User: How does a small helical binder settle onto a site that mixes aromatic rings with histidines, charged side chains and exposed backbone? It has to cover the nonpolar surfaces while giving the polar groups suitable partners. The target is a DinB-like domain-containing protein from Bacillaceae.

Target sequence: MSDTKDLILELEQFTSWVLSLQTIEERLFFKPIKEGKWSPAEIITHITFWDRYIVDEMLPAMNQNAKIESVEFEVINSRASKHAMSGISKKQIIDNQIIARNNVISLLREKTDEEFFAKFTLNGEEIDPYSGYPHTMYNYFAGFAWHDNHHKKQIEVFLNENSITLLK

Starting minibinder, 83 residues: MLSRAELRELLREYGDDPEIRRLIRALVRSTNMSEEARRAFRSAMIDGDNDELARYLEEAARSASPESVRPLYSALRRRARLR

Structure prediction before any mutation:
Amino acid sequence: MSDTKDLILELEQFTSWVLSLQTIEERLFFKPIKEGKWSPAEIITHITFWDRYIVDEMLPAMNQNAKIESVEFEVINSRASKHAMSGISKKQIIDNQIIARNNVISLLREKTDEEFFAKFTLNGEEIDPYSGYPHTMYNYFAGFAWHDNHHKKQIEVFLNENSITLLK
Amino acid sequence: MLSRAELRELLREYGDDPEIRRLIRALVRSTNMSEEARRAFRSAMIDGDNDELARYLEEAARSASPESVRPLYSALRRRARLR
Repeated sequence: MSDTKDLILELEQFTSWVLSLQTIEERLFFKPIKEGKWSPAEIITHITFWDRYIVDEMLPAMNQNAKIESVEFEVINSRASKHAMSGISKKQIIDNQIIARNNVISLLREKTDEEFFAKFTLNGEEIDPYSGYPHTMYNYFAGFAWHDNHHKKQIEVFLNENSITLLK
Repeated sequence: MLSRAELRELLREYGDDPEIRRLIRALVRSTNMSEEARRAFRSAMIDGDNDELARYLEEAARSASPESVRPLYSALRRRARLR
């Protein structure tokens, strides 16, 4: 019970950090963090499109003994990059991410521990090769909490590299 | 043995191929990676970050048996020859 509540809280708290990105300059938000890499705009939109995919496709399928096949990741990622570069504003990208994550949180809050730890197969595998644990809703989202923090660190490093220009 | 640069280029071209992804997962299962490294690898797969994938695959290949690496590397080389 407390482990699932802690995980949900961590996923939710990500939106507070995303909201703080409203304070950075529009130009910096759309600047690639390094040559050939995503910008903060693309990174945040990437998380949004994954949250939407999770709500629409993965969460409804996560039942005891389900056999789930995931979409190819490039399908999601290419759509997200195209959208981030469509002329959409920083404010709208940030608002969209917060809305998408709140939808995830709303659904997760309605789940029991039994549902969180129900075991399923993903892409023909019972054990998640990246965690070494069975595929469960809990382990799936624990991986995305790590993924959130990974991207947060990427963006924060980029901002620190440019902070003198922002603070001056 | 493929270099990091060769791996990066082949993954950029063929990394979305379901067979290649399956072979990558098999290699990850066969290596002795820390949990932190496995989570980073998962994130690189999700993101399509071929620089990071190539780095992790190169490290995994050094610690894995030749039998573990061979299926992935053969599949990548085969696809490169059919360009």

Reply: The binder lays helix 3 across the target's aromatic residues and histidines, while helix 2 meets the target loop carrying E125, P129 and Y130. Every structure and binding outcome discussed here comes from computation, with no experimental measurement behind it.

User: The first step changes the binder by D16E+V28I+E36D. What happens?

Reply: Computed binding goes up, and this becomes the working design. In a binder loop, D16 sits near the like charge of target E74; E16 rests against that residue but approaches another acid, target E72. On helix 2, I28 meets target P129 and Y130 as valine does, with a little more hydrocarbon. On helix 3, the shorter D36 keeps the hydrogen bond to target W146 but no longer lies against it. The substitutions arrive together, so none can take the credit alone.

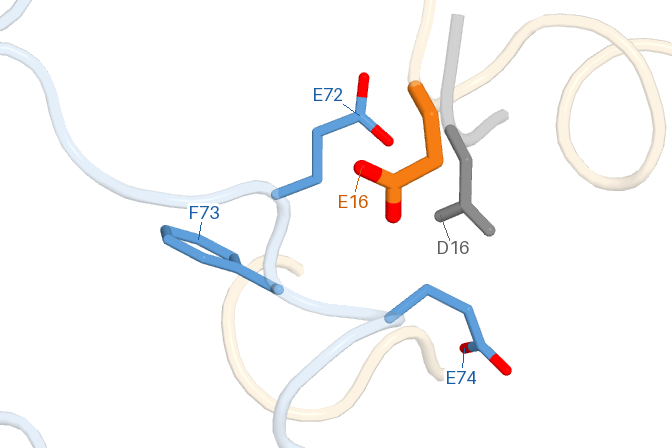
D16E beside target E72, F73 and E74, with the old side chain gray, the new one orange and target residues blue. Each close-up shows one of several predicted models, with close polar atoms joined by dashes; the text counts only contacts that most of the models share.

User: What about E16D+R38K+F41N?

Reply: That ranks lower and is set aside. On helix 3, K38 still touches target Y130 but lacks the arginine's hydrogen bond to the backbone of target P129. N41 settles against that tyrosine, which F41 only grazes, and D16 puts its charge near target E74 again. Binder I28 also leaves target P129, and binder R42 loses a hydrogen bond to the backbone of target Y140. The missing backbone bonds are a plausible cause, though this step cannot separate the substitutions.

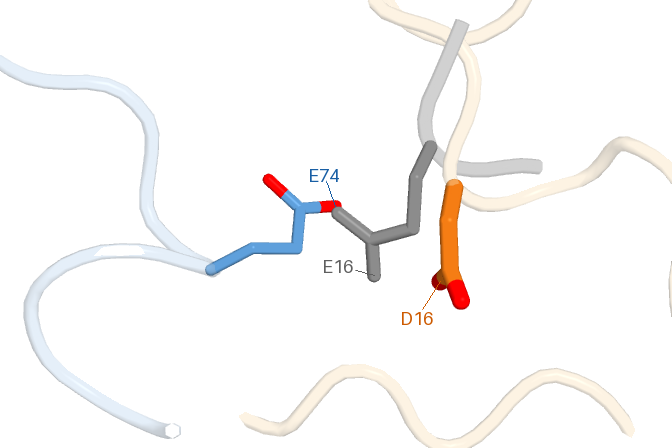
E16D near target E74, with the old binder laid onto the new pose.

User: How does D49F fare?

Reply: It brings a large predicted loss. D49, in a binder loop, forms a salt bridge with target K37, which phenylalanine cannot do. Losing that pairing may be responsible, but the variant cannot be placed reliably on the target, so its new contacts are unknown.

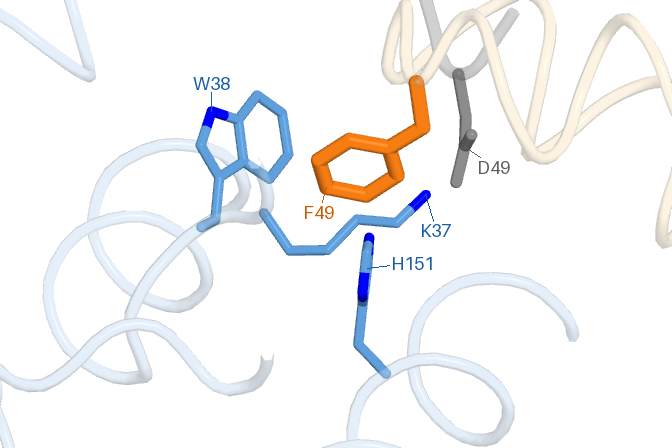
D49F with target K37, W38 and H151.

User: And R39Y?

Reply: This is a better predicted binder, so Y39 joins the working design. On helix 3, R39 lies against target A142, G143 and W146. The tyrosine keeps G143 and W146 and reaches target Y130 in place of A142. An aromatic ring probably suits this spot between two target rings better than a flexible, charged chain. Other changes may contribute: binder R29 gains a hydrogen bond to the backbone of target I127, binder M45 meets target Y130, and binder E16 is no longer close to target E72.

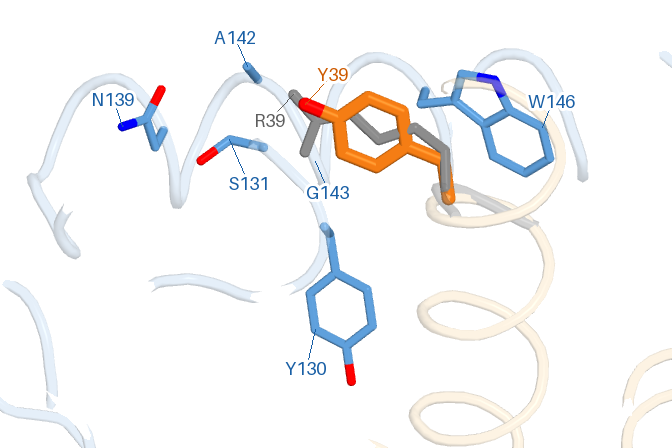
R39Y among target Y130, A142, G143 and W146.

User: What does R38V do?

Reply: Computed binding goes down sharply, and R38 stays. In the working design, this arginine rests on target Y130 and hydrogen-bonds to its backbone. Valine touches target Y130 and S131 but has no side-chain donor. Helix 2 suffers too: binder R25, I28 and R29 lose, respectively, the salt bridge to target E125, the contact with P129 and the backbone bond to I127. This suggests that R38 helps seat the binder along the whole target loop.

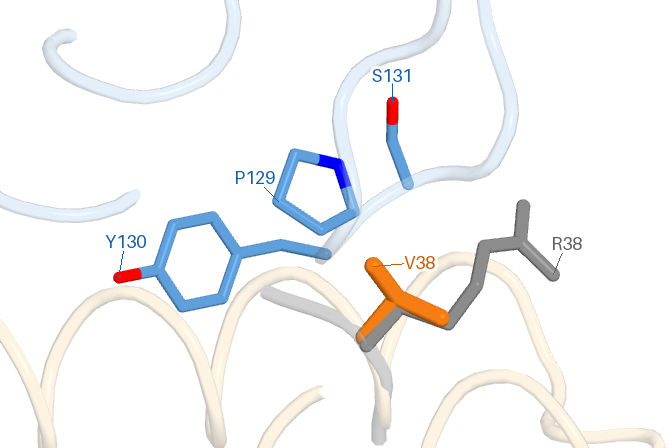
R38V next to target P129, Y130 and S131.

User: What comes of Y39R+S43A+I46F?

Reply: The combination ranks far lower and is dropped. All three positions are on helix 3. R39 keeps only target W146 from the tyrosine's contacts, and position 43 trades target W146 for H150. Binder I46 nestles among target W50, F73, F144 and H147; phenylalanine keeps those neighbours and adds target H46. Binder I28, R29 and R42 each lose a contact as well. Undoing the tyrosine probably costs something, and the larger residue at 46 may crowd its pocket, but their shares are unclear.

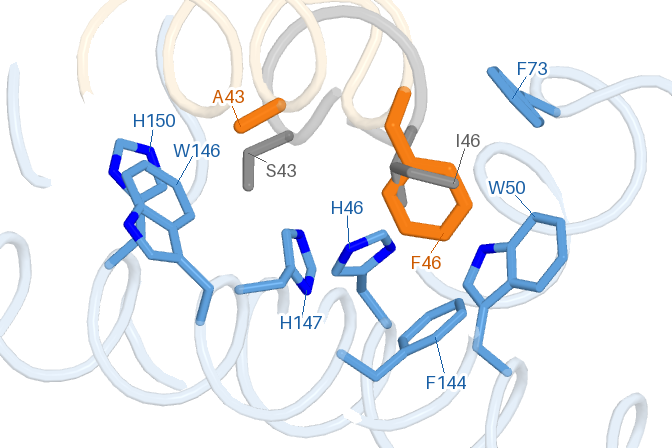
I46F+S43A with target H46, W50, F73, F144, W146, H147 and H150.

User: And S43A by itself?

Reply: Computed binding is essentially unchanged, and the working design keeps serine. S43 lies against target W146, while alanine touches both W146 and H150. The hydroxyl seems dispensable, which points toward the other substitutions as the source of the previous loss.

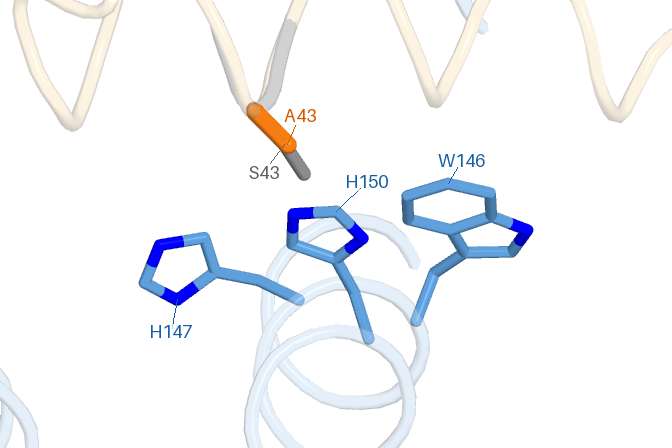
S43A beside target W146, H147 and H150.

User: How about I46F+R62E+A64G?

Reply: That is a much poorer predicted binder and is not kept. Binder positions 62, on helix 4, and 64, in a loop, make no lasting contact with the target before or after. F46 again adds target H46 to the isoleucine's neighbours. Binder E35 gains a hydrogen bond to target Y133 and binder R25 reaches target Y130, but helix 2 loses interactions with target E125, I127 and P129. A bulky ring may be shifting the binder, although effects of the other substitutions on its fold cannot be excluded.

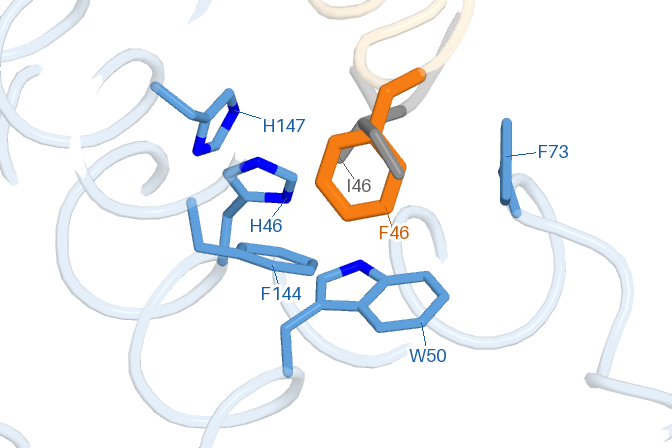
I46F among target H46, W50, F73, F144 and H147.

User: What is the result of E35R?

Reply: It ranks about level, so E35 remains. Neither side chain at this helix 3 position engages the target consistently, which may be why reversing the charge matters so little.

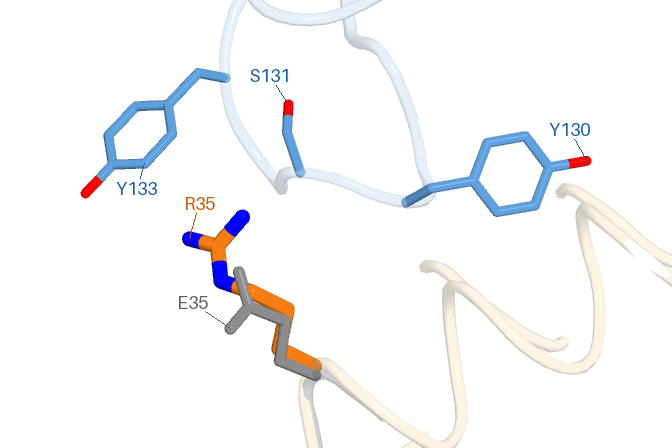
E35R with target Y130, S131 and Y133.

User: And R42E?

Reply: It is predicted to diminish binding greatly, so R42 is retained. From helix 3, the arginine lies along target Y130, G143 and F144 and hydrogen-bonds to the backbones of target Y140 and G143. Glutamate keeps only the Y130 contact, cannot donate to backbone carbonyls, and brings its negative charge near target D128. Binder I28, R29 and Y39 also lose contacts with the target loop. Lost bonds and charge repulsion probably both contribute.

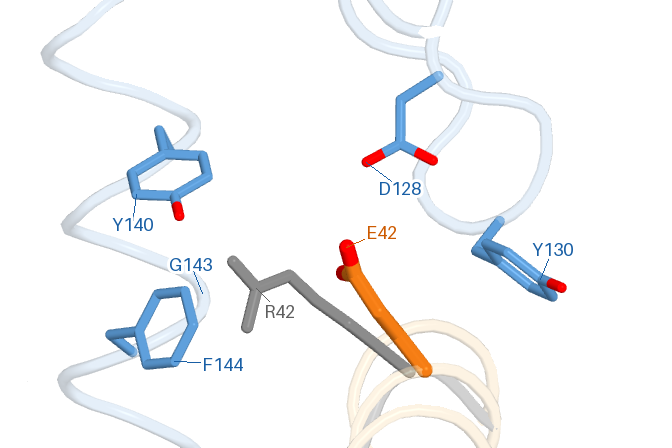
R42E amid target D128, Y130, Y140, G143 and F144.

User: What does R38K do alone?

Reply: It gives a predicted loss and is not adopted. Lysine stays against target Y130 but misses the arginine's hydrogen bond to that residue's backbone. Binder R29 loses its bond to target I127, and binder M45 leaves target Y130. Positive charge alone appears insufficient here. Lysine's length or charge may explain why it costs less than valine, but neither reproduces the bond made by arginine's guanidinium group.

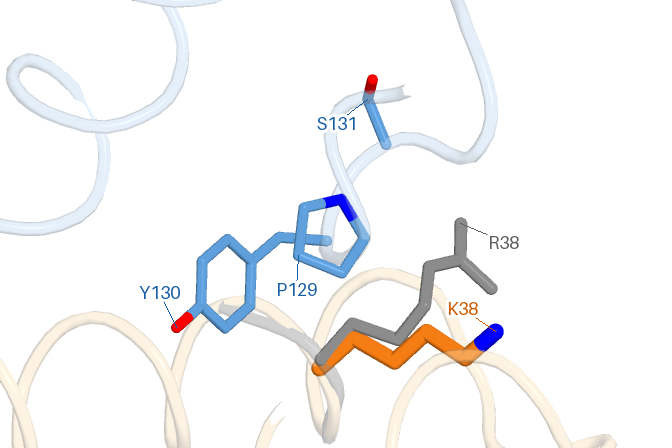
R38K beside target P129, Y130 and S131.

User: Where does I46L land?

Reply: Far lower in the ranking, leaving I46 in place. Leucine keeps target W50, F144 and H147, along with the hydrogen bond from its own backbone to target N77, but loses target F73. Binder I28 and Y39 also part from target P129 and Y130, respectively. Leucine matches isoleucine in size and differs in branching, so the pocket seems to select for shape. That would also fit the steps containing F46.

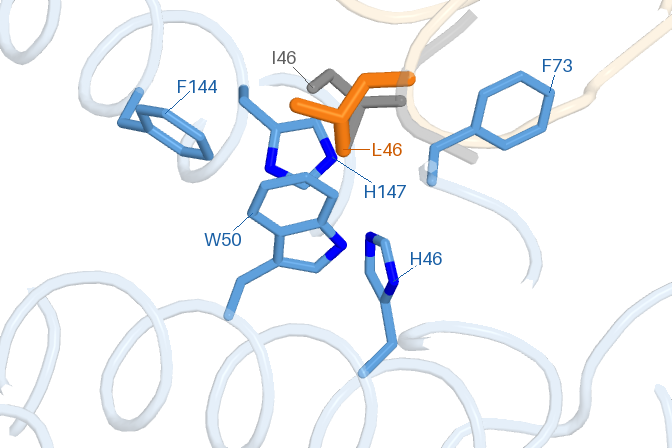
I46L among target H46, W50, F73, F144 and H147.

User: What happens with R22F?

Reply: Computed binding drops steeply, and the substitution is discarded. On helix 2, both arginine and phenylalanine merely brush target E125, and the only other change is that binder M45 leaves target Y130. The contacts do not explain a loss this large.

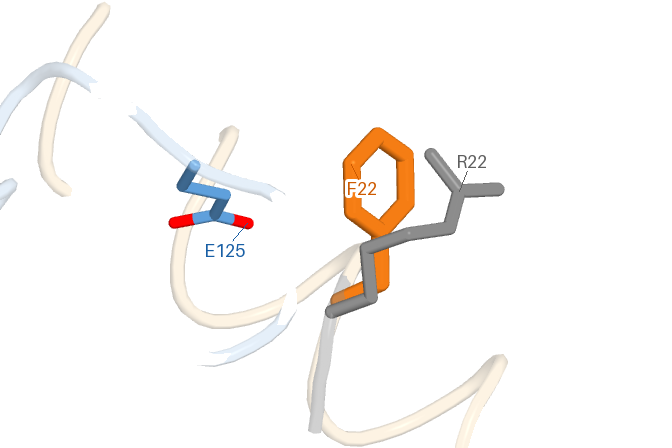
R22F near target E125.

User: How does R29M compare?

Reply: Predicted binding holds about steady, and the working design keeps R29. This helix 2 arginine forms a salt bridge with target E125, touches P129 and hydrogen-bonds to the backbone of I127. Methionine gives up the polar interactions and lies against target I127 and P129. Nonpolar contact may compensate, or those polar bonds may be worth little in competition with water.

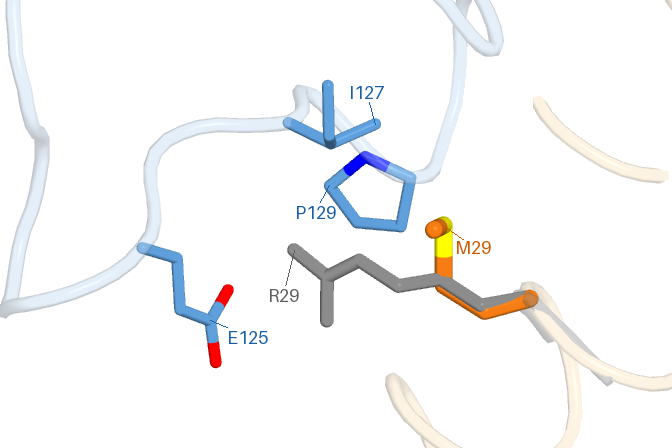
R29M with target E125, I127 and P129.

User: And R25L?

Reply: The predicted loss is large, so R25 stays. Also on helix 2, it rests against target E125 and P129 and forms a salt bridge with the glutamate. Leucine touches target P129 and Y130 but cannot pair with a charge. Binder I28 and R29 both leave target P129, and R29 loses its backbone bond to target I127, while binder Y39 and D51 add contact with target A142 and K37, respectively. R25 seems more important than R29 for holding helix 2 against the loop.

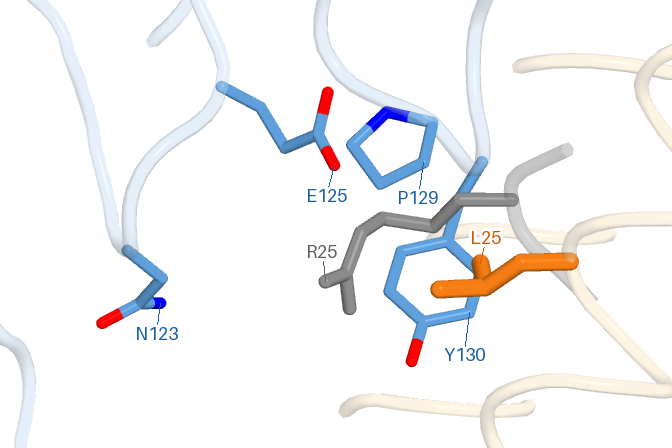
R25L beside target N123, E125, P129 and Y130.

User: Which design comes out best overall?

Reply: The one carrying D16E+V28I+E36D+R39Y. It is a far better predicted binder than the start, and its interface is modelled with confidence.

Its sequence is: MLSRAELRELLREYGEDPEIRRLIRALIRSTNMSEDARYAFRSAMIDGDNDELARYLEEAARSASPESVRPLYSALRRRARLR

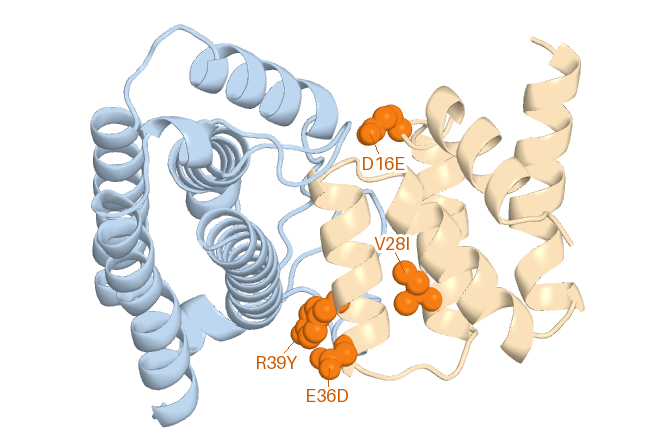
The whole final complex, with the target pale blue, the binder pale orange and side chains that differ from the start as orange spheres.

User: So what does this target want from a binder?

Reply: On helix 3, the predictions favor isoleucine at 46 for the pocket of target W50, F73, F144 and H147, tyrosine at 39 between target Y130 and W146, and arginines at 38 and 42 to bond with the target backbone. Around this core, they favor binder R25 opposite target E125 and binder D49 opposite target K37. Binder E16, I28 and D36 are supported only as a group. Binder D47 hydrogen-bonds to target H46, H147 and H151, and binder D51 pairs with target K37, but neither is varied here.

The predictions tolerate arginine at binder position 35, alanine at 43 and methionine at 29. They disfavor leucine and probably phenylalanine at 46, an acid at 42, lysine or valine at 38, and the hydrophobic replacements tried at 22, 25 and 49. Even a swap that preserves charge or size can lower computed binding when it gives up a backbone hydrogen bond or changes the fit in the pocket.